# A minibinder against ribosome-binding factor A

The target was ribosome-binding factor A from Saprospirales, a bacterial protein that helps the small ribosomal subunit mature. The site combined a helix near its C-terminus, bearing both hydrophobic and charged side chains, with neighbouring strands and loops.

Target sequence: MESKRQKQVGELIRRNMGIVLQQEGGYIYGTDPLVTVTTVKMSPDMSQAKIYLSVYNIDDKQNVILEIDQQLTRLRQSLAHRVKRHVRRIPEISFYLDDTLDEMYRLNALFNRIGSEEEE

Starting binder, 71 residues in three helices: SLRKFYKRSAKSYFKRTKKALNKRKGGLGKELASVRKRYKSFIKNLNKMDEEDLREEFKALVRQAIAILTQ

Computed backbone of the complex, before any changes:
Amino acid sequence: MESKRQKQVGELIRRNMGIVLQQEGGYIYGTDPLVTVTTVKMSPDMSQAKIYLSVYNIDDKQNVILEIDQQLTRLRQSLAHRVKRHVRRIPEISFYLDDTLDEMYRLNALFNRIGSEEEE
Amino acid sequence: SLRKFYKRSAKSYFKRTKKALNKRKGGLGKELASVRKRYKSFIKNLNKMDEEDLREEFKALVRQAIAILTQ
């Protein structure tokens, strides 16, 4: 179970990493992919932050994650600049693909296709 | 909230998958039972999962429906 502090810091990181990627992401993965931060999960000791990213407008979503991982130190520094007044320590960060909405879109499209075929 | 959204979405997907499977002739009772089992497990554990587990379990439910409906 996450503590109140874990949830507060996680939300702080989510908002601020979202801003960092909005400002800097184009230089990392180009302007075509749209990347959003969906969830941040803090480790119990607050030393690590798992940052889940949704990626849109591109097929090779894992390559976008790889490109972001290659800039991890830079992105952590940008995050640290934004949040250092609010946390005792800046956690180590890691990025993971969140494709949940993509899978929902696929299923919704499938349901719509099946419905259209039945009406014919 | 995220938890309420996934609950509503899972219920909707289960009903629509059930409807689609019931319209297919023959042999889909095993698939429907499997879909029902995963849905009921998801609802039973809904408030026990953290957000990471909740997301992964919901995604598994969605992927199951896709796999069954596209076979």

All structures and outcomes here were computed by a prediction model, and none was tested experimentally. Each design mutated the baseline, meaning the best binder up to that point.

## Along the target helix

Design 1 put isoleucine in place of Lys23, which formed a salt bridge with target Glu118, and proline in place of Arg63, which bridged to target Asp99 and Glu103. With both applied, predicted binding fell sharply, and the model could not place the binder reliably. The lost charge pairs and a proline inside helix 3 were both plausible causes.

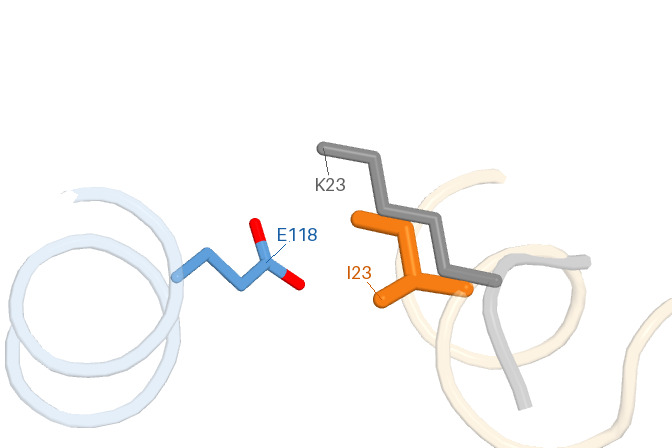
Isoleucine in place of Lys23 near target Glu118, overlaid on the earlier pose, with the old side chain gray, the new one orange and target residues blue. Only one of the repeated predictions is pictured each time, with dashes for its possible hydrogen bonds; the text goes by what most predictions agree on, which may be fewer bonds.

Design 2 had glutamine in place of Ile66, which lay against target Arg106 and Leu107. Modelled binding was essentially unaffected, and the baseline stood. Glutamine hydrogen-bonded to target Glu103, including its backbone, and touched Leu107 and Leu110, so polar contacts may have offset the lost hydrophobic ones.

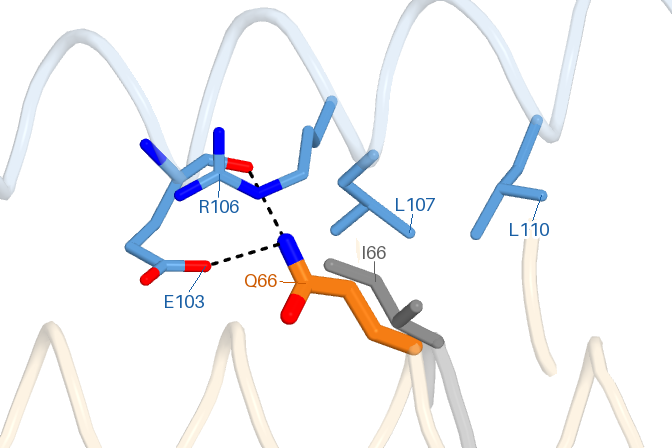
Glutamine in place of Ile66, with target Glu103, Arg106, Leu107 and Leu110.

Design 3 combined threonine in place of Ser9, which grazed target Met104, with phenylalanine in place of the salt-bridging Arg63. The pair seemed to hurt predicted binding badly, leaving no dependable pose. Phenylalanine cannot pair with the target's acidic residues, and this second loss pointed to Arg63, although it was never mutated alone.

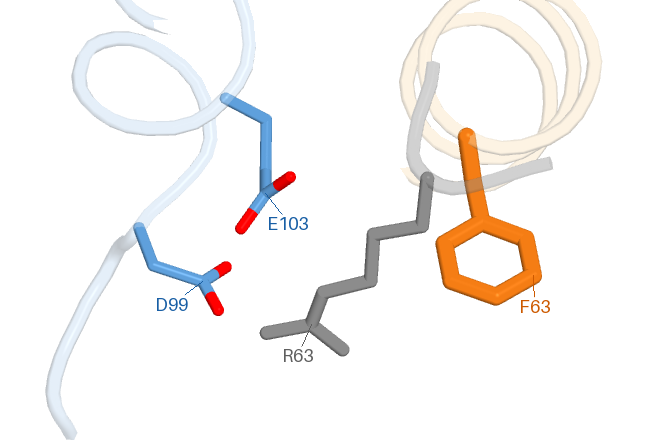
Phenylalanine in place of Arg63, with target Asp99 and Glu103.

Design 4 put alanine in place of Leu69, which nestled against target Leu110, Phe111 and Ile114. With this one mutation, expected binding was greatly reduced, and the binder's position became uncertain. A methyl group was probably too small to cover that hydrophobic patch.

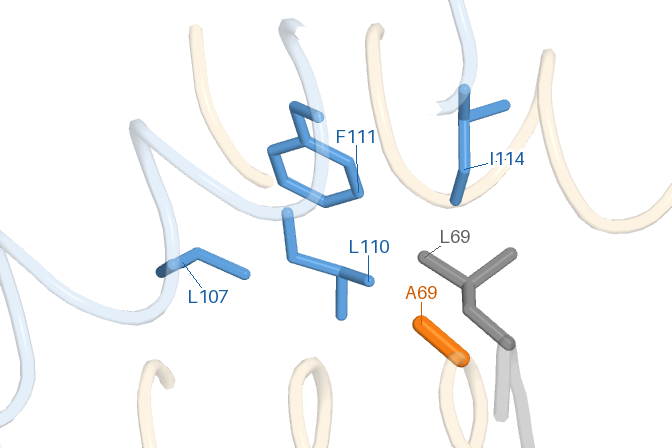
Alanine in place of Leu69, with target Leu107, Leu110, Phe111 and Ile114.

Design 5 had isoleucine in place of Thr17, which only brushed target Phe111. Predicted binding held level, and the mutation was not kept. Isoleucine met the ring more fully, but binder Tyr13 lost contact with target Met104, perhaps cancelling the gain.

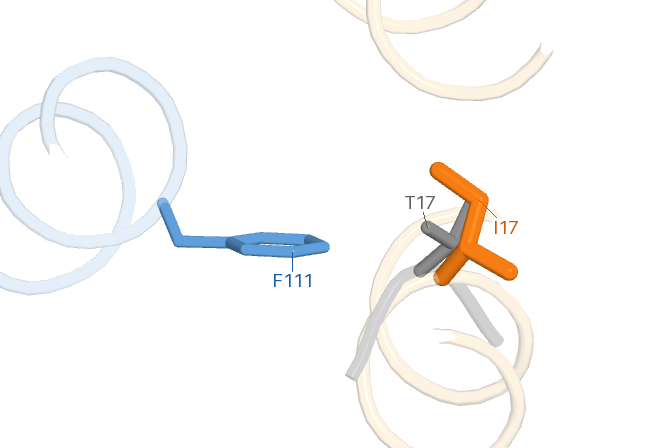
Isoleucine in place of Thr17, with target Phe111.

Design 6 paired glutamate in place of Arg16, which rested on target Phe111, with valine in place of Asp50, a salt-bridge partner of target Lys41. The change appeared to hurt modelled binding. Glutamate still reached Phe111, but valine made no lasting contact, and binder Tyr6, Glu52 and Lys59 each lost one, though Lys59 gained target Thr100. Either the charge reversal or the missing bridge could have contributed.

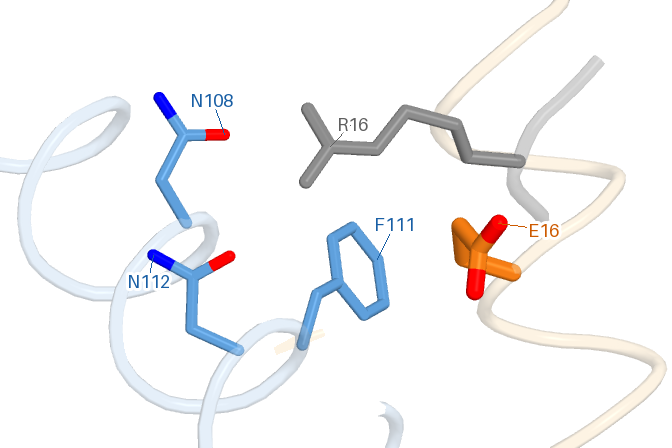
Glutamate in place of Arg16, with target Asn108, Phe111 and Asn112.

Design 7 tried lysine in place of Arg16, again beside target Phe111. Binding was predicted to be maintained, so the baseline stayed. Lysine kept the contact, suggesting that arginine's guanidinium group was dispensable.

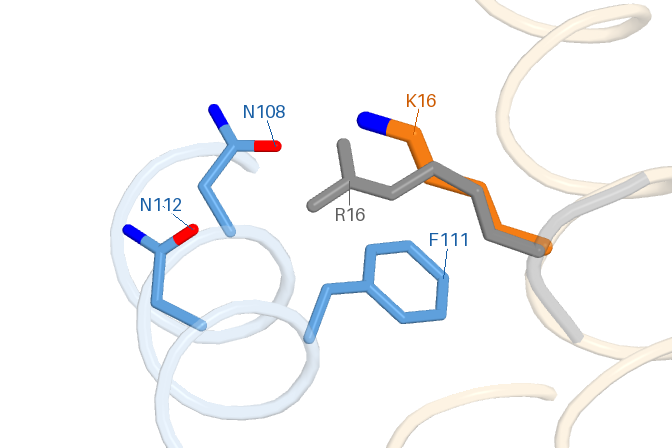
Lysine in place of Arg16, with target Asn108, Phe111 and Asn112.

Design 8 put leucine in place of Phe5, which touched target Met104, and arginine in place of Tyr13, which covered target Met104, Leu107, Asn108 and Phe111 and hydrogen-bonded to Asn108. Predicted binding suffered severely, and no trustworthy pose emerged. Swapping a broad ring for a charge over mostly hydrophobic surface was the likelier cause, but the mutations were not separated.

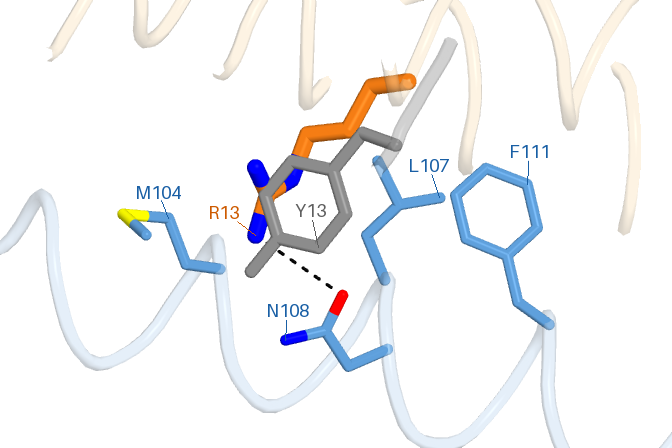
Arginine in place of Tyr13, with target Met104, Leu107, Asn108 and Phe111.

## Helix 3 and the target strands

Design 9 had arginine in place of Glu52, which formed salt bridges with target Lys41 and Lys50 and a hydrogen bond with target Tyr52. The reversal seemed to weaken predicted binding. Arginine paired with target Glu2 instead, and several other contacts went, including the bridge from binder Asp50 to target Lys41. The two lysines presumably repelled a positive side chain.

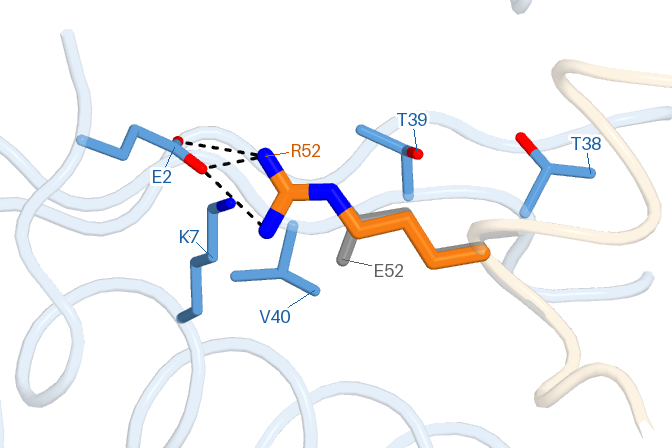
Arginine in place of Glu52, with target Glu2, Lys7, Thr38, Thr39 and Val40, and the old binder overlaid on the new pose.

Design 10 put methionine in place of Arg55, which hydrogen-bonded to target Thr39 and bridged to target Asp98. With methionine there, modelled binding was enhanced, and this became the baseline. The new side chain lay against target Tyr52 and Asp98, while binder Lys59 picked up target Thr100. A flexible, nonpolar chain apparently suited the aromatic neighbour better than a charged one, which is costly to bury.

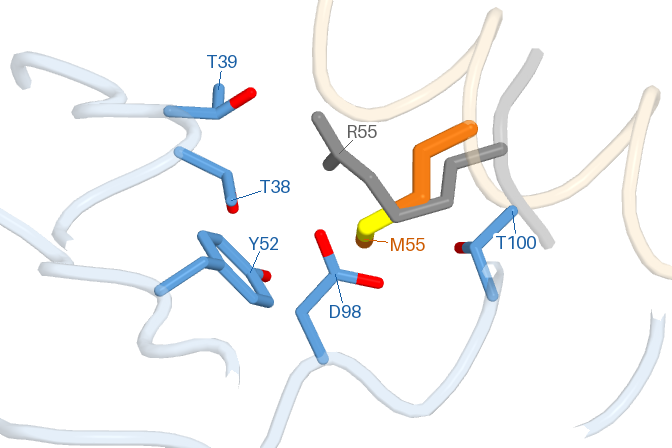
Methionine in place of Arg55, with target Thr38, Thr39, Tyr52, Asp98 and Thr100.

Design 11 combined phenylalanine in place of Glu56, which had no persistent target contact, with isoleucine in place of Ala65, which touched target Leu107. Predicted binding improved greatly, and both were carried forward. Phenylalanine settled against target Tyr52, isoleucine offered Leu107 a larger side chain, and binder Ile66 gained target Leu110. Greater hydrophobic burial was the likely reason, though neither mutation could be credited alone.

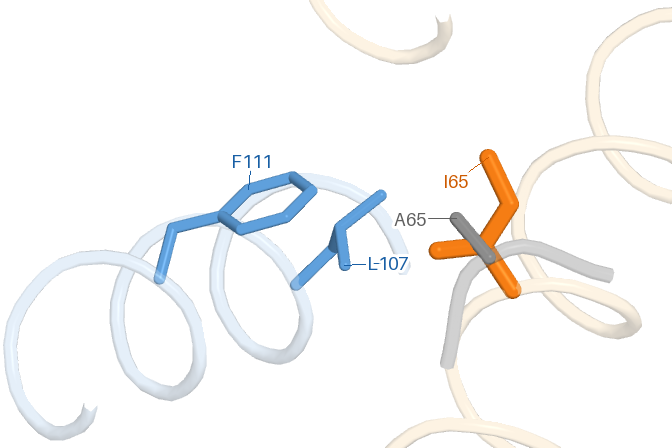
Isoleucine in place of Ala65, with target Leu107 and Phe111.

## Around the rim

Design 12 put alanine in place of both Thr17, at the fringe of target Phe111, and Leu54, which made no regular target contact. The change seemed to help predicted binding, and both alanines joined the baseline. The contacts stayed the same and did not explain the gain, although alanine's preference for helices may have played a part.

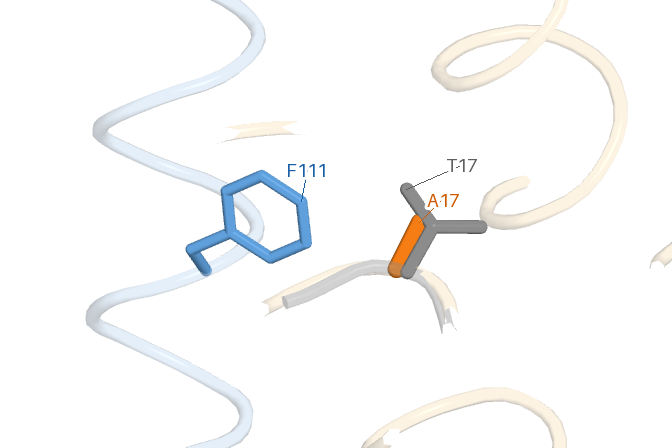
Alanine in place of Thr17, with target Phe111.

Design 13 had arginine in place of Lys48, which skimmed target Met1. Expected binding was maintained, and the mutation was not adopted. Arginine kept the charge and the same faint contact, so it probably added little, even though binder Lys59 regained target Glu103.

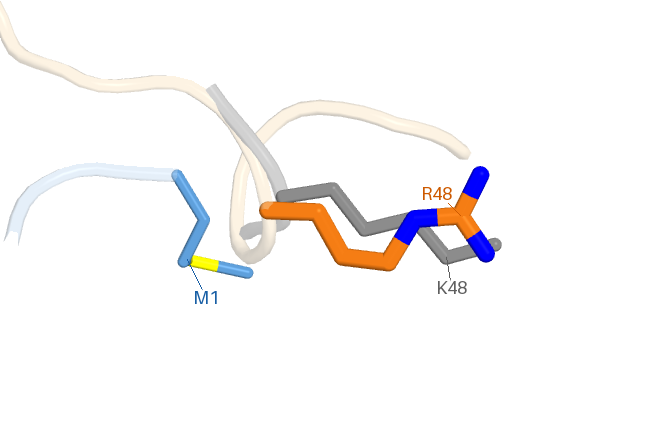
Arginine in place of Lys48, with target Met1.

Design 14 paired histidine in place of Lys19, which had no stable target partner, with threonine in place of Lys59, which bridged to target Asp99 and touched Thr100. Modelled binding suffered. Histidine just reached target Glu118, threonine hydrogen-bonded to target Thr100, and binder Ile66 lost target Leu110. The missing salt bridge was a plausible cause, but was not isolated.

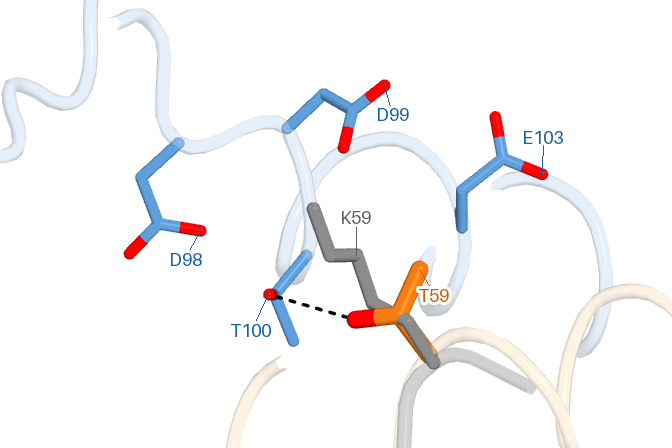
Threonine in place of Lys59, with target Asp98, Asp99, Thr100 and Glu103.

Design 15 put phenylalanine in place of Ala20, which grazed target Ile114, and glutamine in place of Glu52, which engaged target Lys41, Lys50 and Tyr52. The pair appeared to hurt predicted binding heavily. Phenylalanine rested on Ile114, but glutamine touched only target Thr39, and binder Asp50 lost its packing against target Glu2 and Lys41. As in design 9, removing the acid probably mattered, though the bulky ring may also have contributed.

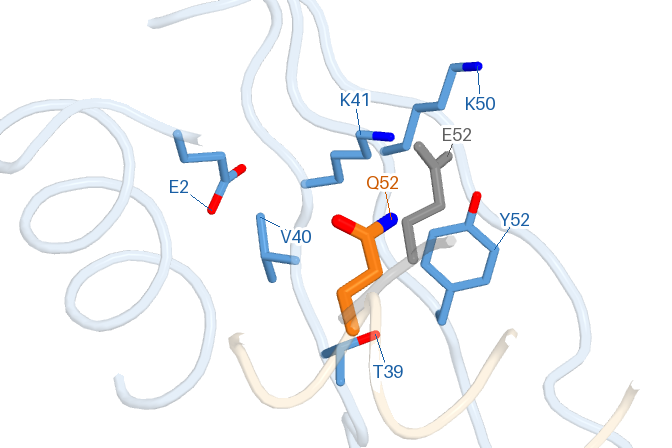
Glutamine in place of Glu52, with target residues including Thr39, Lys41, Lys50 and Tyr52.

Design 16 had proline in place of Arg16, still resting on target Phe111. Binding was predicted to stay about the same, and the baseline was retained. Proline kept that contact and binder Ala17 added another to Phe111, while binder Tyr13 lost its hydrogen bond and packing with target Asn108. These shifts may have balanced out, despite proline's tendency to disturb helices.

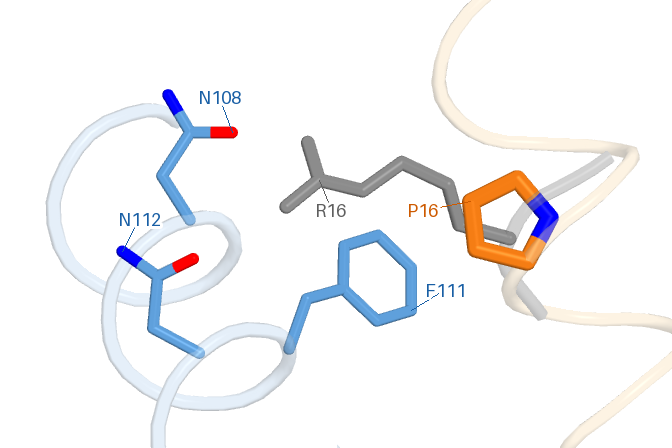
Proline in place of Arg16, with target Asn108, Phe111 and Asn112.

Design 17 tested valine in place of Asp50 alone, where the aspartate bridged to target Lys41 but also sat near the like-charged target Glu2. Modelled binding was largely unaffected, and the mutation was not kept. Valine touched both residues, and binder Glu51 gained a hydrogen bond to target Thr39. Losing an attraction and a repulsion together may have evened out. This cast suspicion on Glu16 in design 6, although the baseline had since changed.

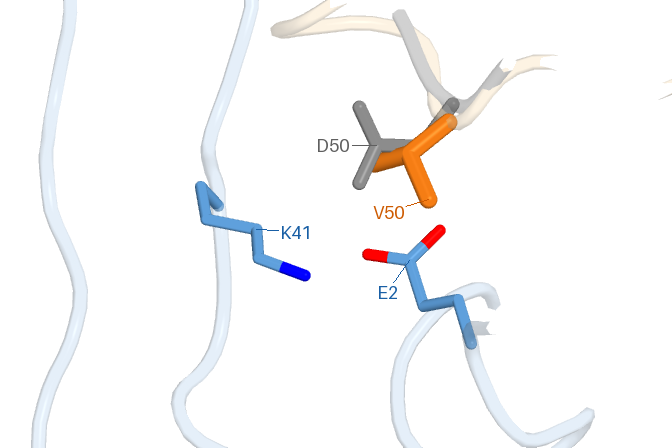
Valine in place of Asp50, with target Glu2 and Lys41.

## The whole interface

The best binder was design 12, carrying Ala17, Ala54, Met55, Phe56 and Ile65. Its interface was modelled with confidence, and its predicted binding was far better than the starting binder's.

Final sequence: SLRKFYKRSAKSYFKRAKKALNKRKGGLGKELASVRKRYKSFIKNLNKMDEEDAMFEFKALVRQIIAILTQ

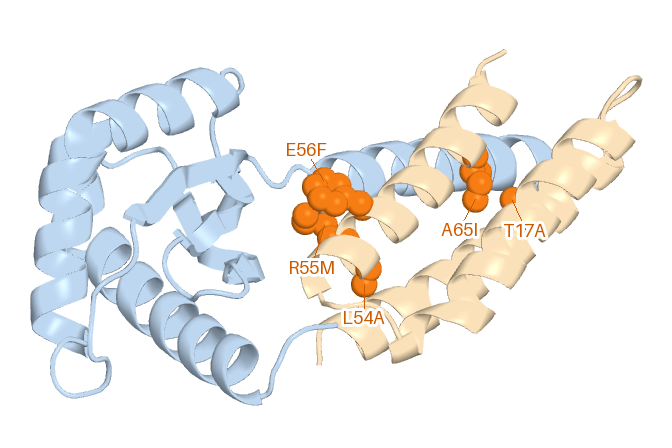
The final complex, with the target pale blue, the binder pale orange and the mutated side chains as orange spheres.

The predictions favored hydrophobic cover along target Met104, Leu107, Leu110, Phe111 and Ile114. Binder Leu69 had the clearest evidence, alongside the aromatic Phe5 and Tyr13 and the enlarged Ile65, each tested only in a pair. Target Tyr52 suited nonpolar neighbours, namely binder Met55 and probably Phe56.

Around this core, the predictions favored an acid at binder position 52 for target Lys41 and Lys50. Less directly, they supported basic residues at binder positions 59 and 63 for target Asp99 and Glu103. Binder positions 16, 17, 48, 50 and 66 tolerated the single mutations tried. The changes to avoid were shrinking Leu69, reversing the charge of Glu52 and, on weaker evidence, neutralizing Glu52, removing those basic side chains or putting a charge in place of Tyr13.